Researcher: One loop aspartate stands out at this site, with several heavy-chain residues of an antibody Fv gathered around it. The target is protein translation factor SUI1 homolog.

Its sequence is: MSNDDSLDDLLDELDSQGDLETSQQVLSIRMETRRYGKPVTIIEGFDLPDSEIQSVASDLKSAMGTGGTVDEGRIELQGDHQDRVPELLRDRGFEIRK

The starting Fv is: VH: EVQLQQSGPVLVKPGASVKISCKASGYTFTRFYMHWVRQSNGKSLEWIGRIDPSSGKASYKHNFKDKASLTVDKSSSTAYMELHSLTSEDSAVYYCARRQLAYWGQGTTLTVSS VL: QAVVTQESALTTSPGETVTLTCRSSTGAITDSHIVNWVQEKPDHLFTGLIAGTSIRFPGVPARFSGSLIGDKAALTITGAQTEDEAIYFCALLYDSHWVFGGGTKLTVL

The two are predicted to dock like this:
Amino acid sequence: MSNDDSLDDLLDELDSQGDLETSQQVLSIRMETRRYGKPVTIIEGFDLPDSEIQSVASDLKSAMGTGGTVDEGRIELQGDHQDRVPELLRDRGFEIRK
Amino acid sequence: EVQLQQSGPVLVKPGASVKISCKASGYTFTRFYMHWVRQSNGKSLEWIGRIDPSSGKASYKHNFKDKASLTVDKSSSTAYMELHSLTSEDSAVYYCARRQLAYWGQGTTLTVSS
Amino acid sequence: QAVVTQESALTTSPGETVTLTCRSSTGAITDSHIVNWVQEKPDHLFTGLIAGTSIRFPGVPARFSGSLIGDKAALTITGAQTEDEAIYFCALLYDSHWVFGGGTKLTVL
């Protein structure tokens, strides 16, 4: 099966399912204070593969100009980013609790 | 239509291991976590853990780390939970669930009896 | 370790409004928490109702609504119907793990 039509059909199906499923994921965003008073922004509630969470994290790190990690399905960003992160996540189709 | 079809009821003796299956259909199996939950005494629910079907990586509630092992077979869109060293305390109905606990399998009754 | 507490049983009548509550041992349930509600009907039929405190899953009737009331999460059924007789669980997301309440058995007479 090397037909471009078959690939297009698969991509359409995945795209449709992904949009609907993502729009129903509710995330929470909070700030924690770590050692030496350093703020960390925590994002959790994802129900996606770890690779997709890493993609979201990479976008956020680039947009905020900061470091961060993904741990146990949570995104941790260095700094307090509670003001901008919700909009970026809503642009990706997530619902935000707050 | 999304369906999560679980394997049938199991009756075993203490000390045994069992493997429960959850076959998914009607969605892209690798795009979302599969969660496992058990219901004891017909009421109390406990979250056991979840697995990322794309990578096979699982995360567990700490008290289930030595009790449960989660795996997937991507080619058959099937998630598995193996339960080890069973005791009567493990008698429960076990469920798979997805999409932030929106959709659930029909449950698998496990009875551990001497 | 968080303990999530719900009323064990409530009774209502068709057409009445009933509110179920969900309380956490760790303190007030706030806007920063994720609270889901799940319905269990006879023979182990589980269905998600509410995600993130107040967002209905697709296909869930509008008579079901979720909110925060004081320090608790709440599920309100406005105009209860006989088919709403079920057990209702809340689930709170703590440190990426779900913690379930004990469940409320709702009787509709």
């Amino acid at each position: 099966m090397s037909n471009d039509d078959s690939l297009d059909d698969l991509l359409d199906e995945l795209d449709s399912q992904g949009d609907l499923e993502t729009s129903q994921q509710v995330l929470s965003i909070r700030m924690e204070t770590r050692r030496y008073g350093k703020p960390v922004t925590i994002i959790e509630g994802f129900d996606l593969p770890d690779s997709e969470i890493q993609s979201v994290a990479s976008d956020l790190k680039s947009a905020m100009g900061t470091g961060g990690t993904v741990d146990e399905g949570r995104i941790e960003l260095q700094g307090d980013h509670q003001d901008r992160v919700p909009e970026l996540l809503r642009d990706r189709g997530f619902e935000i609790r707050k | 239509e999304v369906q999560l079809q679980q394997s049938g009821p199991v009756l075993v003796k203490p000390g045994a291991s069992v493997k429960i299956s959850c076959k998914a259909s009607g969605y892209t199996f690798t795009r979302f976590y599969m969660h496992w939950v058990r219901q004891s005494n017909g009421k109390s629910l406990e979250w056991i853990g979840r697995i990322d079907p794309s990578s096979g990586k699982a995360s567990y509630k700490h008290n289930f780390k030595d009790k449960a092992s989660l795996t997937v077979d991507k080619s058959s869109s099937t998630a598995y939970m193996e339960l080890h060293s069973l005791t009567s305390e493990d008698s429960a109905v076990y469920y798979c669930a997805r999409r932030q606990l929106a959709y659930w399998g029909q449950g698998t009754t496990l009875t551990v009896s001497s | 370790q968080a303990v999530v507490t719900q009323e064990s049983a409530l009774t209502t009548s068709p057409g009445e409004t009933v509110t179920l509550t969900c309380r956490s041992s760790t303190g007030a349930i706030t806007d920063s928490h994720i609270v889901n509600w799940v319905q269990e009907k006879p023979d182990h039929l589980f269905t998600g109702l509410i995600a993130g405190t107040s967002i209905r899953f697709p296909g869930v009737p509008a008579r079901f609504s979720g909110s925060l009331i004081g320090d608790k999460a709440a599920l309100t059924i406005t105009g209860a119907q006989t088919e709403d007789e079920a057990i209702y669980f809340c689930a709170l997301l703590y440190d990426s793990h779900w913690v379930f309440g004990g469940g409320t058995k709702l009787t509709v007479l």

Modeller: That is target Asp47. Every structure and binding outcome here is predicted, and none is measured. HC and LC mark the binder's heavy and light chains, unmarked residues belong to the target, and numbering runs sequentially along each chain.

Researcher: What happens with HC Phe32 to Ser and LC Leu93 to Pro?

Modeller: The predicted effect is strongly negative against our baseline, the starting design. HC Phe32 rests against Glu21 and Leu48, while LC Leu93 grazes Glu44 and Gly45. Serine may sacrifice packing and proline may distort its loop, but the design has no reliable pose to show new contacts.

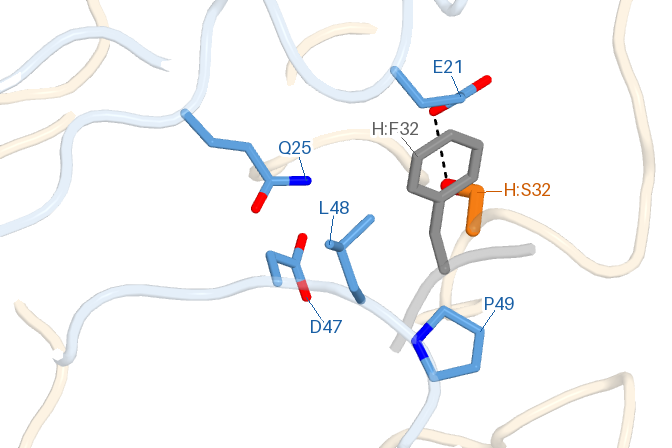
HC Phe32 to Ser, with the old side chain gray, the new one orange, and target residues including Glu21, Asp47 and Leu48 blue. In every panel, a dashed line is a polar contact in that particular model; only those that persist from model to model count as bonds in the text.

Researcher: And HC Gly26 to Asp with LC Ile34 to Trp?

Modeller: That pair is expected to hurt badly. HC Gly26 only brushes Gln17, but LC Ile34 fits against Leu27 and Ser28, where tryptophan may be too bulky. Where the new side chains settle is uncertain.

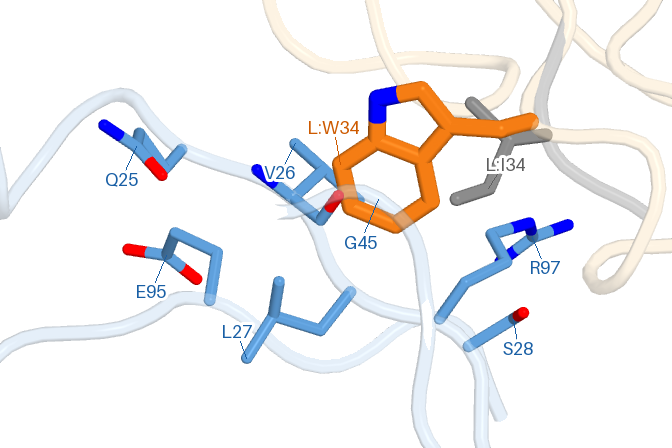
LC Ile34 to Trp, overlaid on the baseline pose beside Leu27 and Ser28.

Researcher: What about HC Asp52 to Arg and HC Ser59 to His?

Modeller: Strongly negative, the prediction says. HC Asp52 lies against Pro49 and hydrogen-bonds to the Asp50 backbone, while HC Ser59 bonds to Glu72. Arginine would remove a repulsion with Asp50 but may spoil the close fit. No dependable pose emerges.

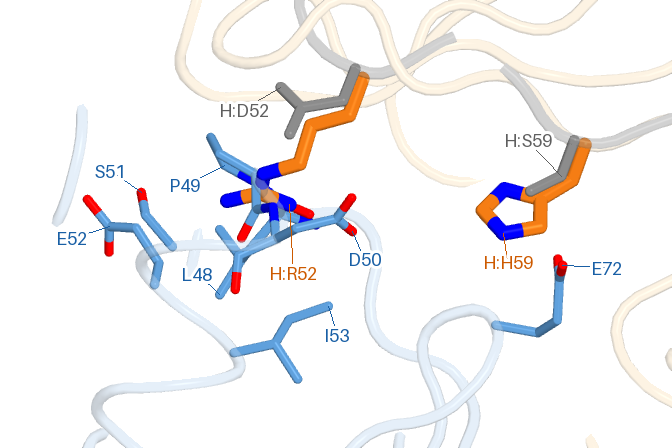
HC Asp52 to Arg and HC Ser59 to His, overlaid near Pro49, Asp50 and Glu72.

Researcher: How does HC Arg99 to Asn fare with LC Ala51 to Phe?

Modeller: It is expected to hurt. HC Arg99 forms a salt bridge with Glu21 and hydrogen-bonds to Gln24, and asparagine lacks its charge and reach. LC Ala51, in the framework, skims Val26, where a ring might crowd. The new contacts are unresolved.

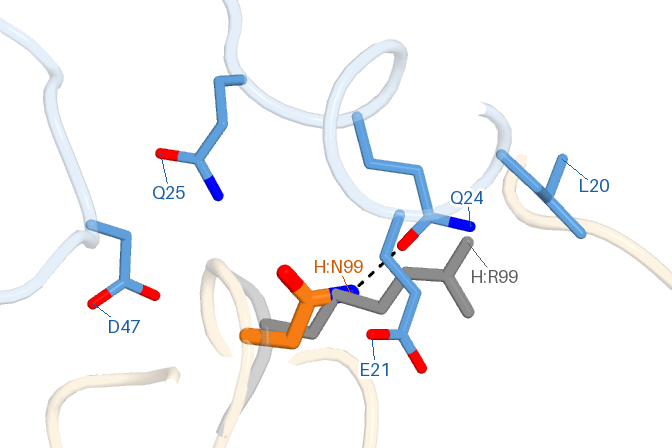
HC Arg99 to Asn, with Glu21, Gln24 and Asp47.

Researcher: Take HC Gln100 to Leu and LC Leu93 to His.

Modeller: The predicted effect is negative. HC Gln100, in CDR-H3, nestles against Gln25 and Asp47 and hydrogen-bonds to the backbone of Val26 and Gly45. Leucine's side chain cannot make those bonds, though with no trustworthy pose, histidine near Glu44 could matter as much.

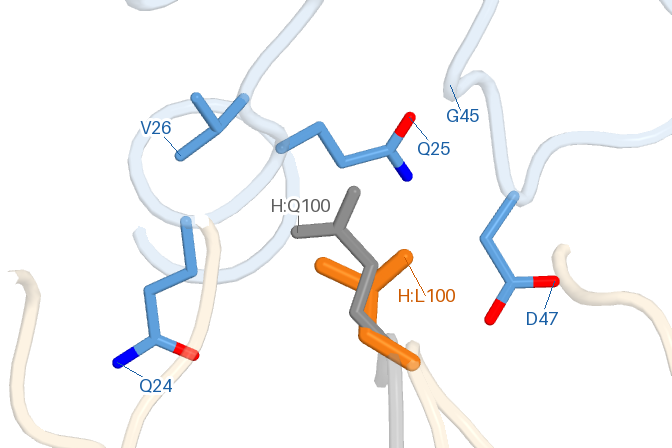
HC Gln100 to Leu among Gln25, Val26, Gly45 and Asp47.

Researcher: What of HC Asp52 to Glu with LC Asp95 to Glu?

Modeller: Together they are expected to hurt severely. LC Asp95 pairs with Arg74, and HC Asp52 bonds to the Asp50 backbone. Both charges survive, yet the Fv cannot be placed reliably, suggesting that length matters at one or both positions.

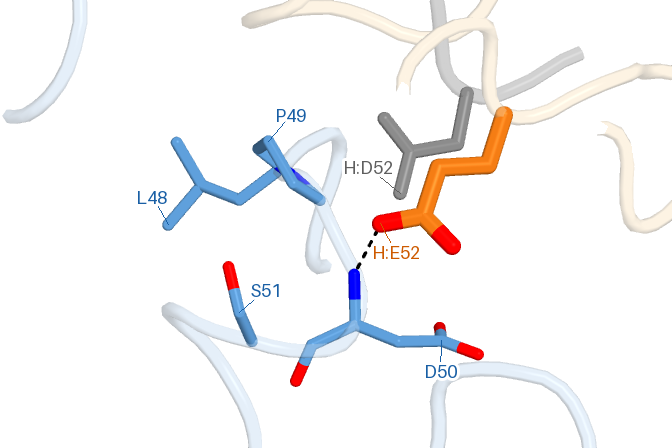
HC Asp52 to Glu beside Pro49 and Asp50.

Researcher: And HC Arg98 to Pro with LC Leu93 to Arg?

Modeller: A negative effect is predicted. Proline gives up the salt bridge from HC Arg98 to Glu21 and may bend CDR-H3. The new arginine could in principle reach Glu44, but no credible pose supports that.

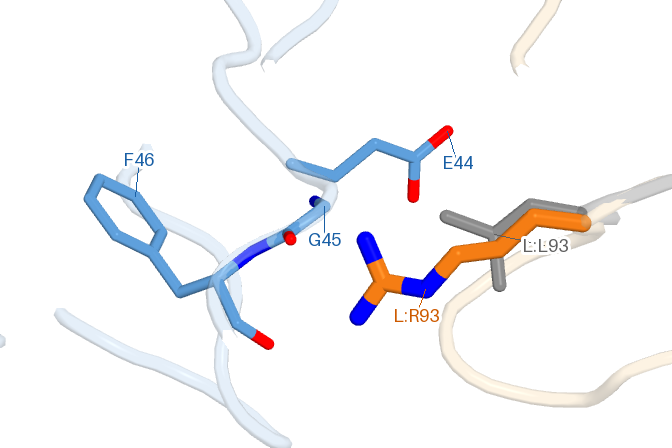
LC Leu93 to Arg, overlaid near Glu44, Gly45 and Phe46.

Researcher: How about HC Ser55 to Asn and LC Ile34 to Arg?

Modeller: They are expected to hurt greatly. HC Ser55 hardly meets Asp50, whereas replacing LC Ile34 puts a long, charged side chain where a compact hydrophobe meets Leu27. That mismatch is plausible, although the new arrangement is unclear.

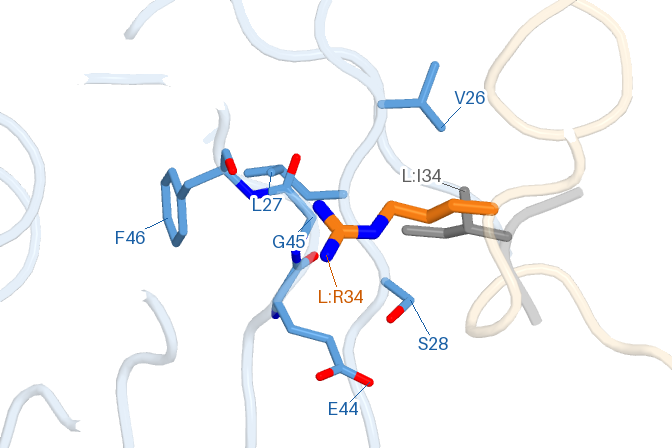
LC Ile34 to Arg, overlaid near Leu27, Ser28 and Glu44.

Researcher: What comes of LC Gly52 to Leu plus LC Leu93 to Asn?

Modeller: A large negative effect is expected. LC Gly52 just reaches Val26 and Arg97, perhaps leaving little room for leucine, and asparagine removes nonpolar surface near Gly45. The pose is too uncertain to check either idea.

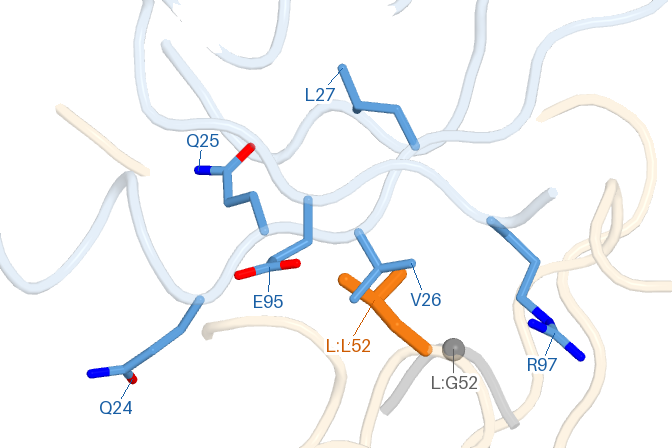
LC Gly52 to Leu, overlaid near Val26 and Arg97.

Researcher: And HC Tyr33 to Gln with LC Ser96 to Gly?

Modeller: This design's predicted effect is negative. HC Tyr33 covers Asp47 and Leu48 and hydrogen-bonds to Asp50 and the Leu48 backbone. LC Ser96 bonds to the Glu72 backbone. Losing the ring and both hydroxyls probably costs contacts, but the new pose is unreliable.

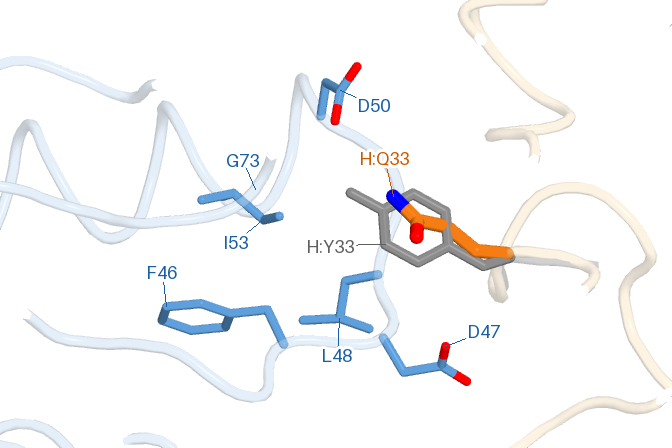
HC Tyr33 to Gln, overlaid near Asp47, Leu48 and Asp50.

Researcher: What about HC Gly26 to Ser and HC Ser59 to Ile?

Modeller: The predicted effect is strongly positive, and both changes enter the baseline. HC Ile59 packs against Glu72 in place of serine's hydrogen bond, plausibly using glutamate's nonpolar stem. HC Ser26 has no lasting target contact, where glycine brushed Gln17.

Elsewhere, HC Asp52 gains packing with Asp50, and LC Asp95 approaches the like-charged Glu32. HC Phe32 leaves Glu21, and LC Pro58 leaves Gln24. The interface shifts broadly, and neither change can take sole credit.

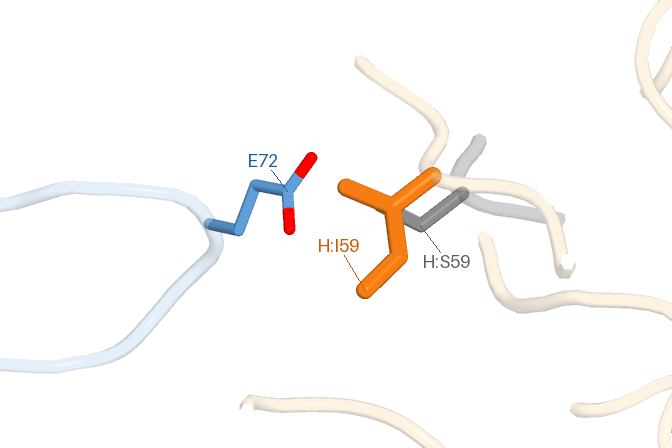
HC Ser59 to Ile beside Glu72.

Researcher: From that baseline, what do HC Phe32 to Lys and HC Arg98 to Phe do?

Modeller: They are expected to hurt heavily. HC Phe32 now rests on Asp47, and HC Arg98 only grazes Glu21. Lysine would complement Asp47's charge, yet no convincing pose results. The lost ring may matter, or either change may disturb the loops.

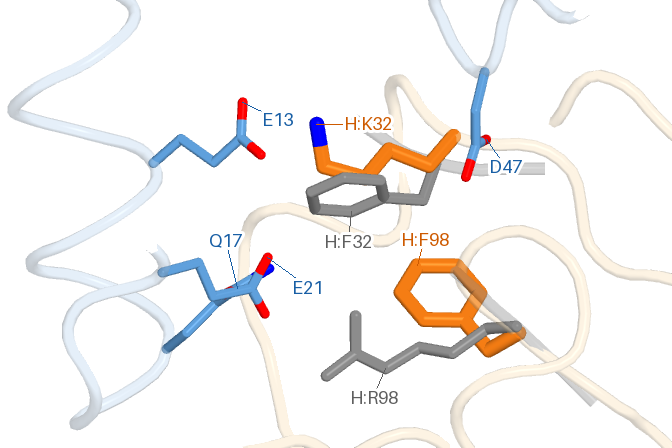
HC Phe32 to Lys and HC Arg98 to Phe, overlaid near Glu21 and Asp47.

Researcher: And HC Phe32 to Leu with HC Ser55 to Lys?

Modeller: The prediction is sharply negative. Leucine stays hydrophobic but offers Asp47 no flat ring. HC Ser55 hydrogen-bonds to Asp50 in this baseline, and lysine may overshoot that partner. Neither replacement can be positioned with confidence.

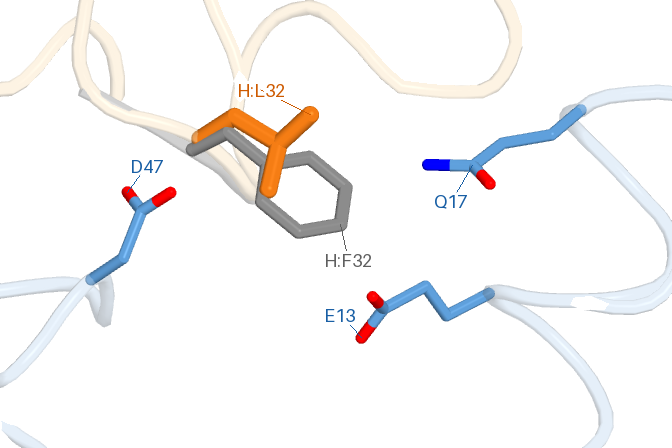
HC Phe32 to Leu, overlaid near Glu13, Gln17 and Asp47.

Researcher: How do HC Phe32 to Asn and LC Asp95 to Trp compare?

Modeller: They are expected to hurt a great deal. LC Asp95 now forms a salt bridge with Arg30, despite nearby Glu32 and Glu44. Tryptophan trades that charge for bulk, while asparagine removes the ring beside Asp47. Either could explain why no clear pose forms.

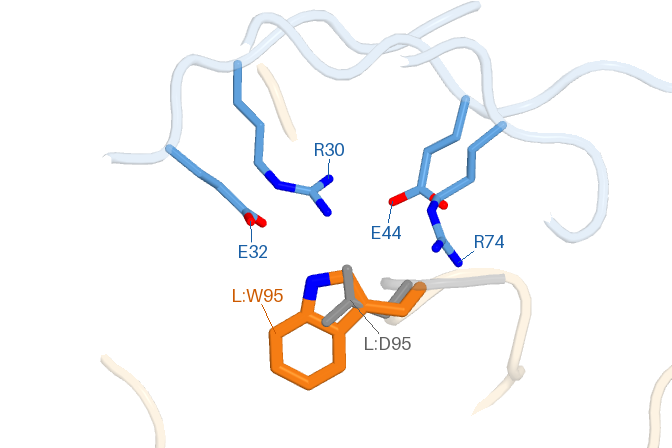
LC Asp95 to Trp, overlaid among Arg30, Glu32, Glu44 and Arg74.

Researcher: What about HC Asp52 to Asn with LC Arg56 to Asn?

Modeller: The predicted effect is large and negative. HC Asp52 sits against Pro49 and Asp50 and hydrogen-bonds to the Asp50 backbone, while LC Arg56 has no consistent contact with the target. Asparagine keeps roughly aspartate's size and would ease the repulsion with Asp50, yet the pose becomes unreliable. The contacts do not explain this, though either original residue may help hold its own loop in shape.

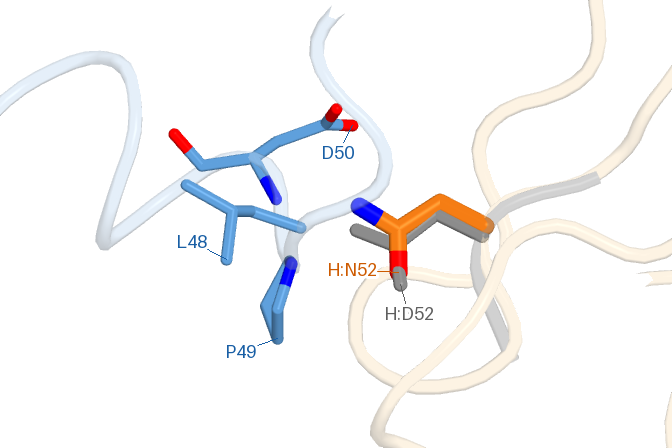
HC Asp52 to Asn, overlaid near Leu48, Pro49 and Asp50.

Researcher: What happens with HC Ser26 to Thr and LC Leu93 to Phe?

Modeller: That pair is expected to help, and both changes join the baseline. LC Phe93 packs against Glu44 and Gly45, which leucine only skimmed. A broad nonpolar ring may suit the backbone exposed at a glycine better than proline, histidine, arginine or asparagine does. HC Thr26, like the serine, makes no steady target contact, though an indirect contribution is possible. LC Asp95 also loses its unfavorable approach to Glu32, and LC Asp31 loses its packing with Lys98.

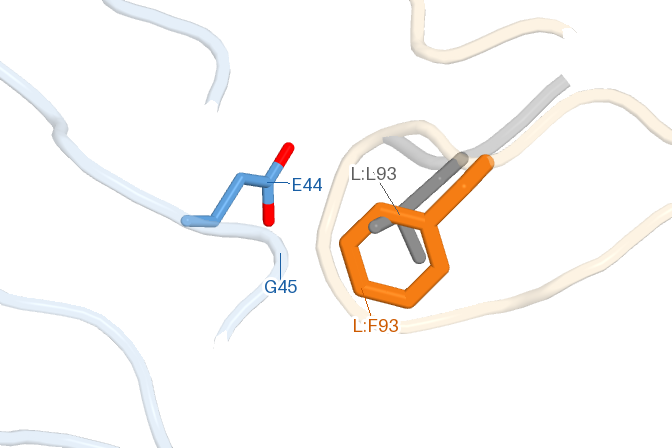
LC Leu93 to Phe beside Glu44 and Gly45.

Researcher: Which design is best overall?

Modeller: The one carrying HC Gly26 to Thr, HC Ser59 to Ile and LC Leu93 to Phe. Its predicted effect relative to the start is strongly positive, with a confidently modelled interface.

Its sequence is: VH: EVQLQQSGPVLVKPGASVKISCKASTYTFTRFYMHWVRQSNGKSLEWIGRIDPSSGKAIYKHNFKDKASLTVDKSSSTAYMELHSLTSEDSAVYYCARRQLAYWGQGTTLTVSS VL: QAVVTQESALTTSPGETVTLTCRSSTGAITDSHIVNWVQEKPDHLFTGLIAGTSIRFPGVPARFSGSLIGDKAALTITGAQTEDEAIYFCALFYDSHWVFGGGTKLTVL

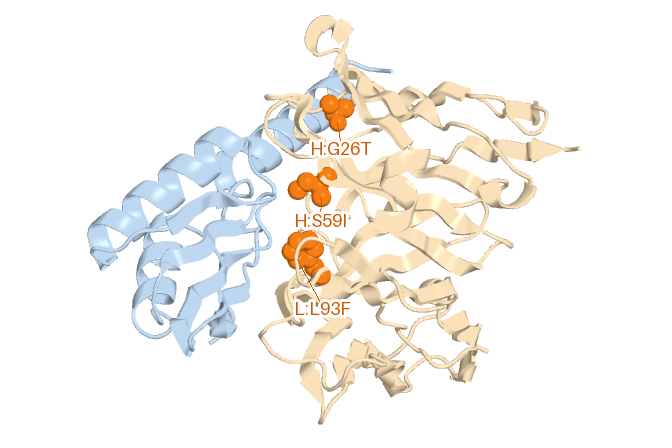
The whole final complex, with the target pale blue, the binder pale orange, and side chains that differ from the start as orange spheres.

Researcher: So what does this target want from a binder?

Modeller: The predictions favor aromatic HC Tyr33 and polar HC Gln100 around Asp47, both packing and bonding to the target's backbone, with short HC Asp52 at the Asp50 backbone. They favor hydrophobic contact from HC Ile59 at Glu72, LC Phe93 at Glu44 and Gly45, and compact LC Ile34 at Leu27. Acidic side chains meet the target's arginines: LC Asp31 pairs with Arg97, and LC Asp95 with Arg30 and Arg74.

They disfavor adding positive charge merely because target acids are near, enlarging LC Ile34, LC Gly52 or LC Asp95, and replacing HC Asp52 or HC Phe32, although the latter is not a main contact in the final pose. Every design pairs two changes, so each preference at a single position remains an inference.